The surface that the binder covered was a largely hydrophobic stretch of helices and a connecting loop on a type VII secretion target from Mycobacteriaceae. No binding data were collected, and every structure and outcome here came from computational prediction.

The target sequence: MANELHCDLERLPQHAAEHRDLAAQWLDWPGGAEAFLAAFRRTHGVVAEPVAQALEALQAARIQLATDHAEMHHSVGDAIQASFEGFRLTETSNQHKLSAPVQEL

The starting minibinder, 63 residues long: SSEELSRLFARAVRVALRGDEEALREAKEALYRFLDENGYSPEFAEYVDFFFDQLEEFIRRSQ

The two are predicted to dock like this:
């Protein structure tokens, strides 16, 4: 039991970091759209305008979706990290109060 | 007309933002029919292809 709990605890910081990486990937997803739209308008002029305006409307929604998901992943990562610190502090306190060698088993 | 084309694009964006895949398919068919009936070039249709690719990606990511 204690060894399995310890192994699970060791993975919590990695899981928190994975959520942080996912948040970064989400925030990166809408990138490049402004440069694309500028190039699109430059090469196709007024003929492209209905498409470009539609893509601009989509871009606002993409940014909001990316922000929402990134905030969720940051919150989950923060909660995982807080759980790790809480378990680690509790385990340290229990070890300080206990002197029985049998606990090792 | 340019106004009708703009309305067709706006409809496609609106339905994609609410995640309505069937309505998006219908909006896509309506827009390509309009292009065909009004003689838009294959080059312009390629930009419309990219537009629908972006809407479909948005739906996939929002699910």
């Amino acid at each position: 039991m204690a060894n399995e709990l310890h192994c699970d605890l060791e993975r919590l910081p990695q899981h928190a970091a994975e959520h942080r990486d996912l948040a970064a990937q989400w925030l990166d997803w809408p990138g490049g759209a402004e440069a694309f739209l500028a190039a699109f308008r430059r090469t196709h002029g007024v003929v492209a305008e209905p498409v470009a305006q539609a893509l601009e409307a989509l871009q606002a929604a993409r940014i909001q979706l990316a922000t929402d998901h990134a905030e969720m992943h940051h919150s989950v990562g923060d909660a995982i990290q807080a759980s790790f610190e809480g378990f680690r502090l509790t385990e340290t306190s229990n070890q300080h109060k206990l002197s029985a060698p049998v606990q090792e088993l | 007309s340019s106004e009708e084309l703009s309305r067709l694009f706006a409809r496609a964006v609106r339905v994609a933002l609410r995640g309505d895949e069937e309505a998006l398919r219908e909006a896509k068919e309506a827009l390509y029919r309009f292009l065909d009936e009004n003689g838009y070039s294959p080059e312009f249709a390629e930009y419309v292809d990219f537009f629908f690719d972006q809407l479909e990606e948005f739906i996939r990511r929002s699910q």

The binder met this surface with its first and third helices. From helix 1, Leu5, Phe9, Val13 and Leu17 ran along the target's Pro50, Val51, Ala54 and Ala61. Helix 3 reached from the target's Val47 and His44, past Phe36 and Leu58, to Trp26 and Trp29. Each candidate was compared with the reference, the best design up to that point, which was initially the starting design.

## Candidate 1

Tyr47→Glu and Phe58→Arg, both in the binder's helix 3, made the design rank far worse. Tyr47 had rested against the target's Phe40 and His44, and Phe58 against its Leu58, Ala61, Arg62 and Leu65. No reliable pose emerged. Trading aromatic rings for charges in such hydrophobic surroundings probably cost both packing and hydration.

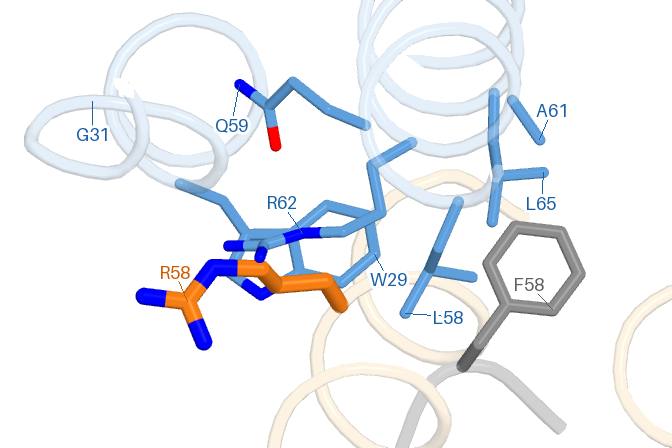
Phe58→Arg laid onto the earlier pose near the target's Leu58, Arg62 and Leu65, with the old side chain gray, the new one orange and target residues blue. Each close-up shows one of several predicted models, with close polar atoms joined by dashes; only those that persist from model to model count as bonds in the text.

## Candidate 2

With Phe50→Met and Arg61→Ile, predicted affinity fell sharply. The binder's Phe50 had contacted the target's Phe36, while Arg61 lay against target Trp26 and Trp29. Arginine can form cation–π interactions with tryptophan, which isoleucine cannot, but the model placed this candidate too uncertainly to show what had been lost.

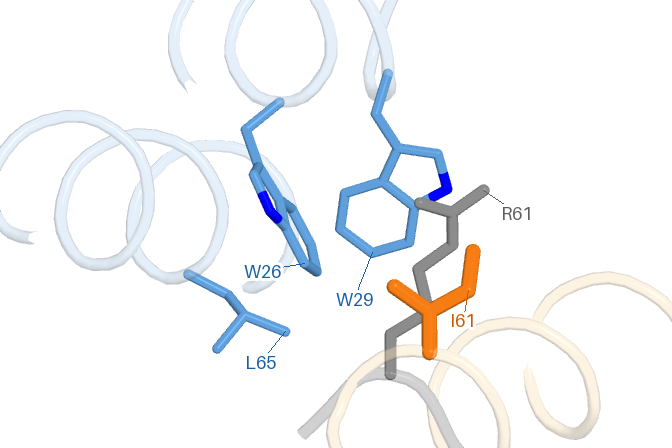
Arg61→Ile beside the target's Trp26, Trp29 and Leu65.

## Candidate 3

Predicted affinity was much lower with Val13→Thr and Phe58→Leu, and no dependable complex was found. Threonine brought a hydroxyl to where the binder's Val13 had met the target's Ala54. Leucine kept position 58 hydrophobic, but may have been too small to span the target's Leu58 and Leu65.

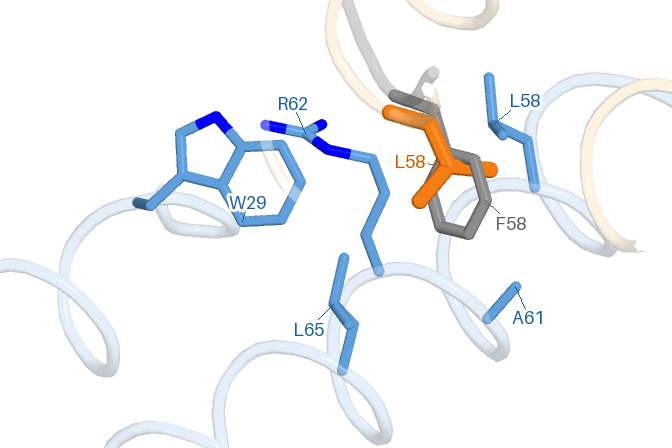
Phe58→Leu near the target's Leu58, Ala61, Arg62 and Leu65.

## Candidate 4

The pair Phe44→Tyr and Glu57→Trp ranked far worse, with the binding mode unresolved. The binder's Phe44 had nestled against the target's Val47 and Val51, neither of whose side chains could satisfy a hydroxyl. Glu57 had hydrogen-bonded to target Trp29, an acceptor role that tryptophan could not fill. Either change might have been responsible.

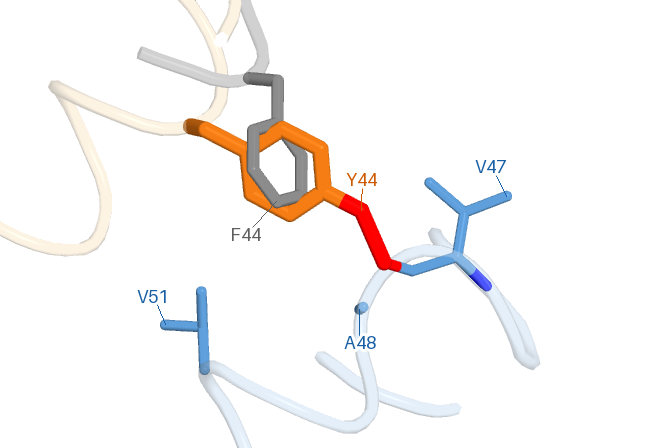
Phe44→Tyr beside the target's Val47, Ala48 and Val51.

## Candidate 5

Phe9→Leu and Leu17→Val, both in helix 1, raised predicted affinity, and this candidate became the reference. The binder's Leu9 kept the target's Pro50 and Val51 but let go of Ala54, and Val17 only grazed target Ala61. Meanwhile, the binder's Phe58 gained contact with target Trp29. The smaller side chains may have let helix 3 settle more closely.

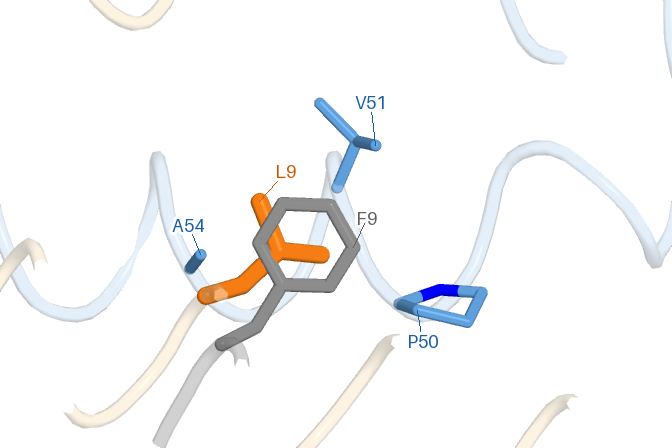
Phe9→Leu against the target's Pro50, Val51 and Ala54.

## Candidate 6

Predicted affinity dropped steeply with Leu9→Met and Phe58→Trp, and the model gave no trustworthy pose. Methionine was a modest change beside the target's Pro50 and Val51. The larger indole seemed the likelier problem, since the binder's Phe58 was already surrounded by target Trp29, Leu58, Ala61, Arg62 and Leu65.

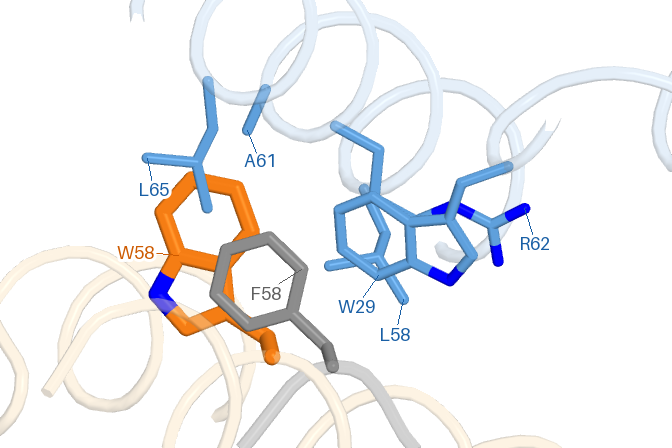
Phe58→Trp among the target's Trp29, Leu58, Arg62 and Leu65.

## Candidate 7

Combining Phe51→Thr with Glu57→Asp lowered predicted affinity greatly. The binder's Phe51 had covered the target's Ala54 and Leu55, a patch that small, polar threonine would probably leave underfilled. Aspartate kept the charge at position 57 but might not have reached target Trp29. With no credible pose, both explanations remained inferences.

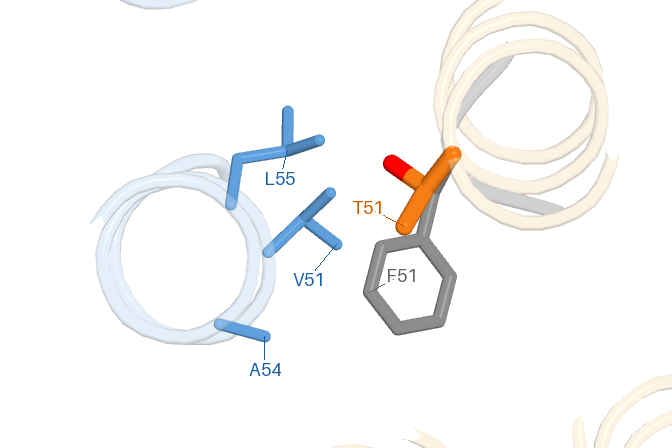
Phe51→Thr laid onto the earlier pose near the target's Val51, Ala54 and Leu55.

## Candidate 8

Leu9→Glu with Gln54→Glu ranked worse, and the binder adopted a different pose. Its position 9 left the target's Pro50 and Val51 and merely brushed Trp29. Gln54 had contacted target Leu55 and hydrogen-bonded to Arg62, but Glu54 lay against target Ala54 instead of forming a salt bridge. The cost of burying carboxylates may have driven the rearrangement.

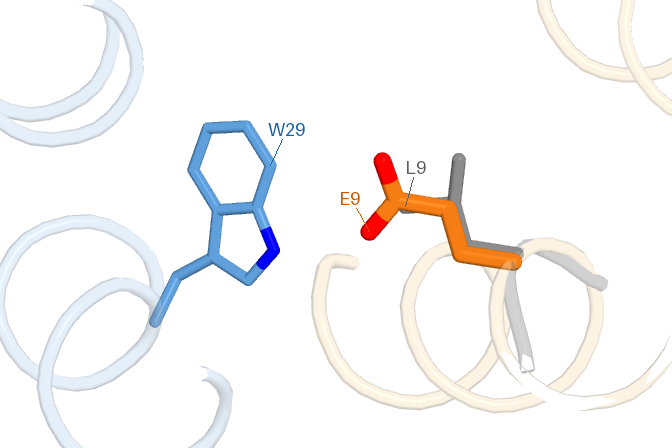
Leu9→Glu near the target's Trp29, with the old binder laid onto the new pose.

## Candidate 9

Predicted affinity increased with Tyr47→Ala and Phe50→Ile, and both were carried forward. The binder's Ala47 still met the target's Phe40 and His44, though tyrosine's contact with Phe36 and hydrogen bond to Thr43 were gone. Ile50 retained target Phe36 and exchanged Leu55 for Phe40.

Elsewhere, the binder's Val17, Phe51 and Gln54 gained packing against the target's Ala61, Val51 and Phe36, respectively. Removing two bulky rings plausibly allowed a closer overall fit.

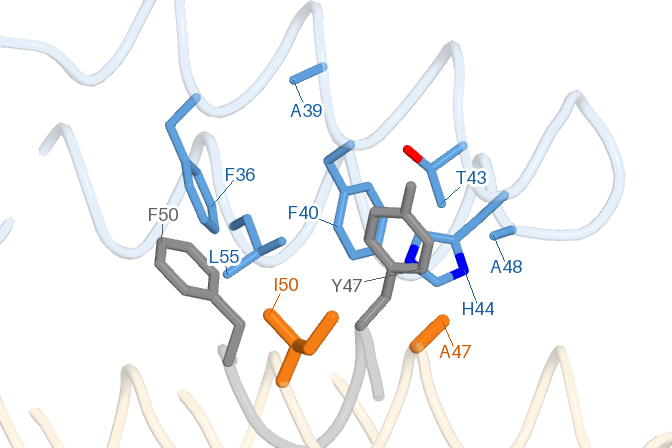
Tyr47→Ala and Phe50→Ile facing the target's Phe36, Phe40, Thr43 and His44.

## Candidate 10

Ser2→Asn and Glu43→Ser ranked better, making this the new reference. The binder's Asn2 lightly touched the target's Pro50, where serine had made no consistent contact. Ser43 only skimmed target His44, as glutamate had. These marginal contacts did not explain the gain.

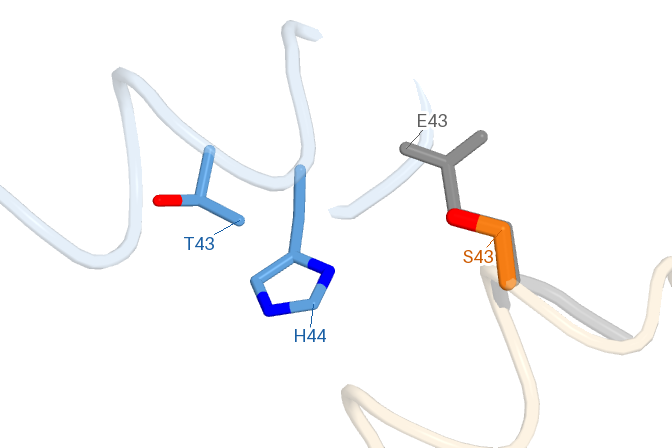
Glu43→Ser near the target's Thr43 and His44.

## Candidate 11

Leu9→Pro and Glu46→Ala left predicted affinity essentially unchanged, so the reference stayed. The binder's Pro9 made only glancing contact with the target's Pro50, Val51 and Ala54, and position 46 remained at the fringe of target His44. New packing between binder Val13 and target Leu58 may have compensated, though the tolerance was surprising because proline usually disrupts helices.

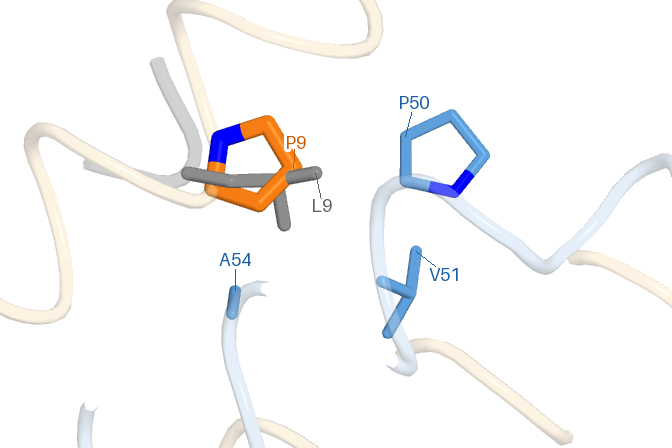
Leu9→Pro beside the target's Pro50, Val51 and Ala54.

## Candidate 12

Predicted affinity was lower with Ala47→Ser and Arg61→Phe. The binder's Ser47 kept the target's Phe40 and His44, while Phe61 kept Trp26 and Trp29 and added a backbone hydrogen bond to target His69. Binder Ser62 gained packing against target Leu65, but Phe58 lost target Trp29. That loss, the missing positive charge or a hydroxyl beside Phe40 could each have contributed.

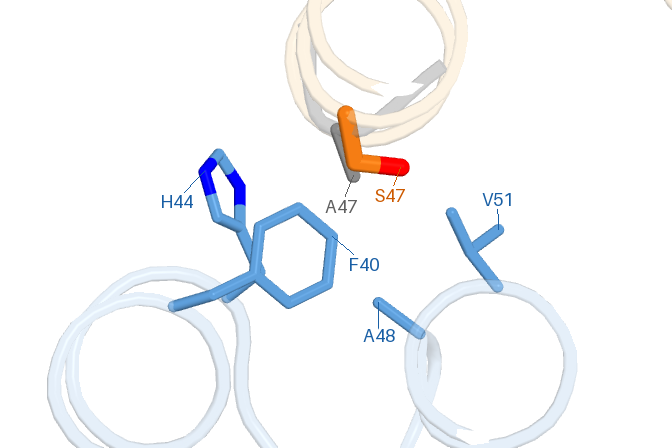
Ala47→Ser, paired here with Arg61→Phe, near the target's Phe40 and His44.

## Candidate 13

Ala47→Ser, this time with Arg61→Ala, ranked worse. The binder's Ser47 again preserved its contacts, while the short Ala61 reached the target's Trp29 but no longer Trp26. Because this candidate and the previous one both added serine and removed arginine, they could not separate the two effects.

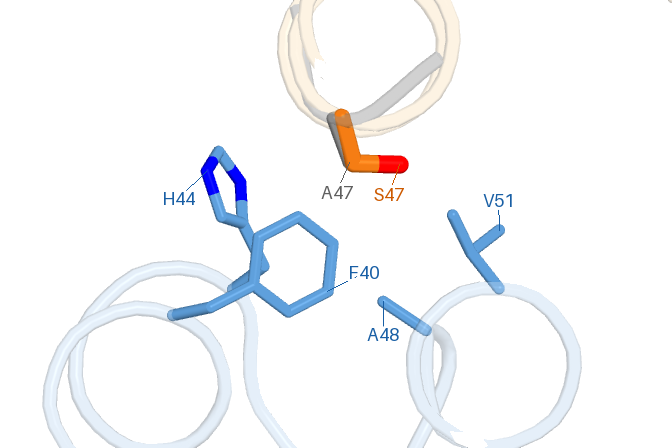
Ala47→Ser, paired here with Arg61→Ala, beside the target's Phe40, His44 and Ala48.

## Candidate 14

Leu55→Ser and Ser62→Phe brought a large decrease in predicted affinity. The binder's Phe62 pressed against the target's Leu65, but Ser55 scarcely reached target Leu58, which leucine had covered. Farther away, binder Ala47, Ile50 and Phe51 lost the target's His44, Phe40 and Val51, respectively. Gains at the periphery, including a hydrogen bond from binder Ser43 to target His44, apparently could not offset a loosened center.

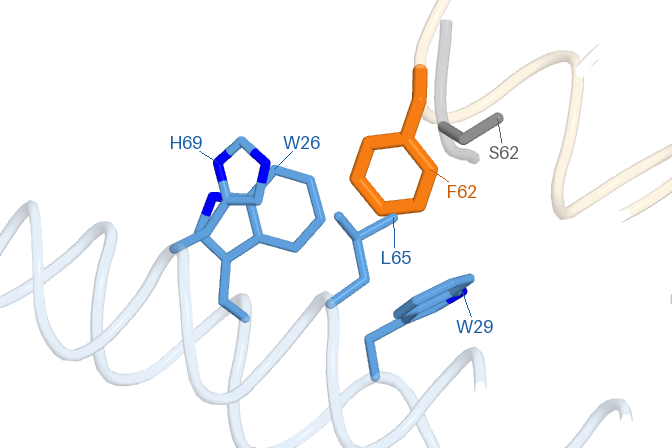
Ser62→Phe near the target's Trp26, Trp29, Leu65 and His69.

## Candidate 15

The design carrying Val17→Tyr and Phe58→Ile ranked far worse. The binder's Tyr17 extended from the target's Ala61 to Leu65, but Ile58 kept only Trp29 and Leu58, giving up Ala61, Arg62 and Leu65. Binder Val13 also shifted from target Ala54 to Leu58. A ring supplied by helix 1 seemed unable to replace the one removed from helix 3.

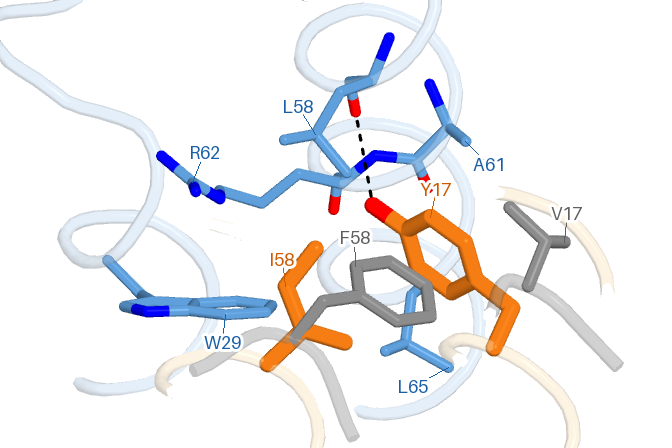
Phe58→Ile and Val17→Tyr around the target's Trp29, Leu58, Ala61 and Leu65.

## Candidate 16

With Leu9→Arg and Glu57→Arg, predicted affinity fell steeply and the binder could not be placed with confidence. Its position 9 now presented a charge to the target's nonpolar Pro50 and Val51. Glu57 had formed a salt bridge with target Arg62 as well as its hydrogen bond to Trp29, so reversing that charge probably replaced attraction with repulsion.

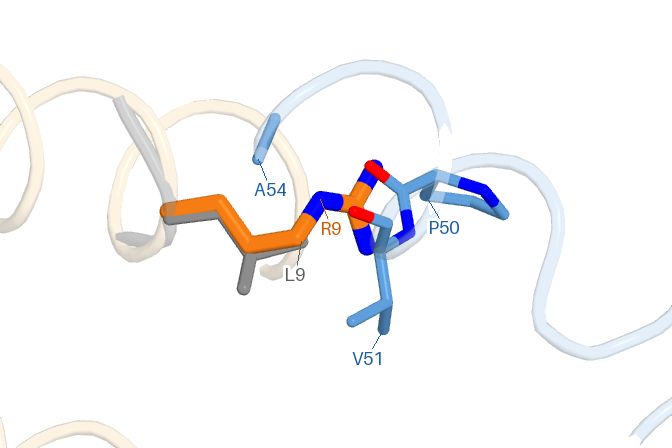
Leu9→Arg laid onto the earlier pose near the target's Pro50, Val51 and Ala54.

## Candidate 17

Predicted affinity decreased with Leu9→Phe and Arg61→Glu. The binder's restored Phe9 regained the target's Ala54, yet Leu5, Val13 and Val17 all lost their packing, as though the ring had propped helix 1 away. Glu61 hydrogen-bonded to target Trp29 but lost Trp26, which may also have mattered.

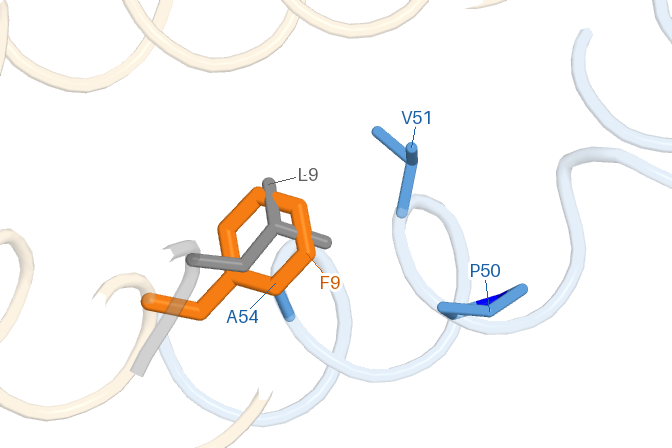
Leu9→Phe against the target's Pro50, Val51 and Ala54.

## Candidate 18

Ala47→Arg together with Gln54→Val ranked far worse. The binder's Arg47 stayed against the target's Phe40 and His44 and added a hydrogen bond to the histidine. Val54, however, met target Leu58 in place of Phe36 and Leu55, and could not hydrogen-bond to Arg62. Binder Glu57 lost its salt bridge to that arginine, and the packing of Val17 and Ile50 thinned. Crowding at position 47 and the broken polar network were both plausible causes.

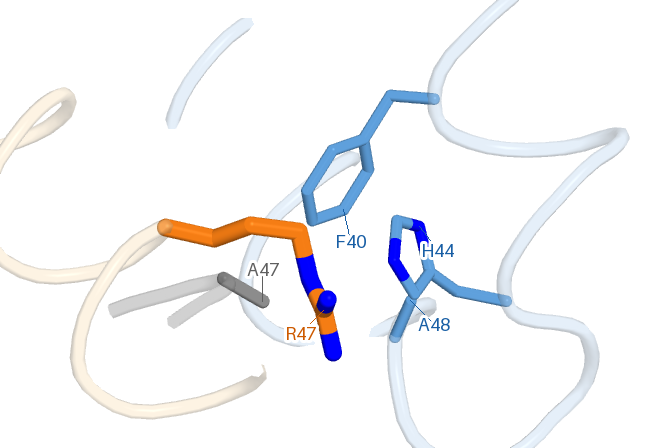
Ala47→Arg beside the target's Phe40, His44 and Ala48.

## The design and its target

Candidate 10 was the best overall, ranking far better than the start with a confidently predicted interface. It carried Ser2→Asn, Phe9→Leu, Leu17→Val, Glu43→Ser, Tyr47→Ala and Phe50→Ile.

Its sequence: SNEELSRLLARAVRVAVRGDEEALREAKEALYRFLDENGYSPSFAEAVDIFFDQLEEFIRRSQ

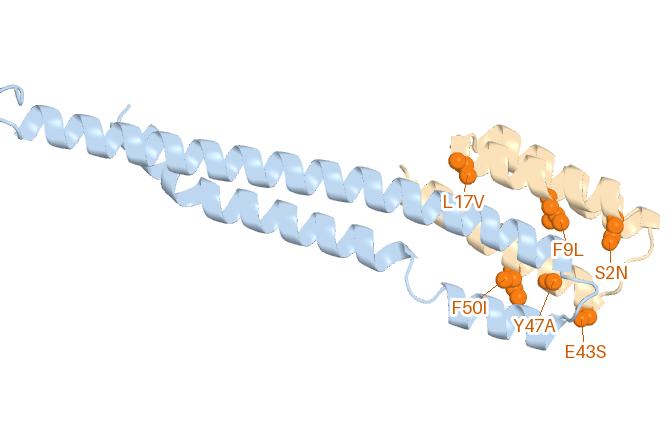
The final complex, with the target pale blue, the binder pale orange and side chains that differ from the start as orange spheres.

Because substitutions always came in pairs, the preferences at single positions remained inferences. The predictions favored a hydrophobic center on the binder's helix 3: Phe44 against the target's Val47 and Val51, Phe51 over its Ala54 and Leu55, and the binder's own Leu55 against target Leu58. They particularly favored Phe58 between the target's Trp29 and Leu65, since every candidate that replaced it ranked far worse.

Around that center, the predictions favored compact nonpolar side chains. These were binder Ala47 and Ile50 against the target's Phe36, Phe40 and His44, and Leu9 and Val17 alongside Leu5 and Val13 in helix 1. They also favored keeping the binder's Gln54 and Glu57 as polar partners for target Arg62, with Glu57 also accepting a hydrogen bond from Trp29, and the long Arg61 across the target's Trp26 and Trp29.

What the predictions argued against was charge at binder positions 9 and 47, small polar residues at 51 and 55, and extra bulk or an added hydrogen bond that came at the expense of close packing along the two helices.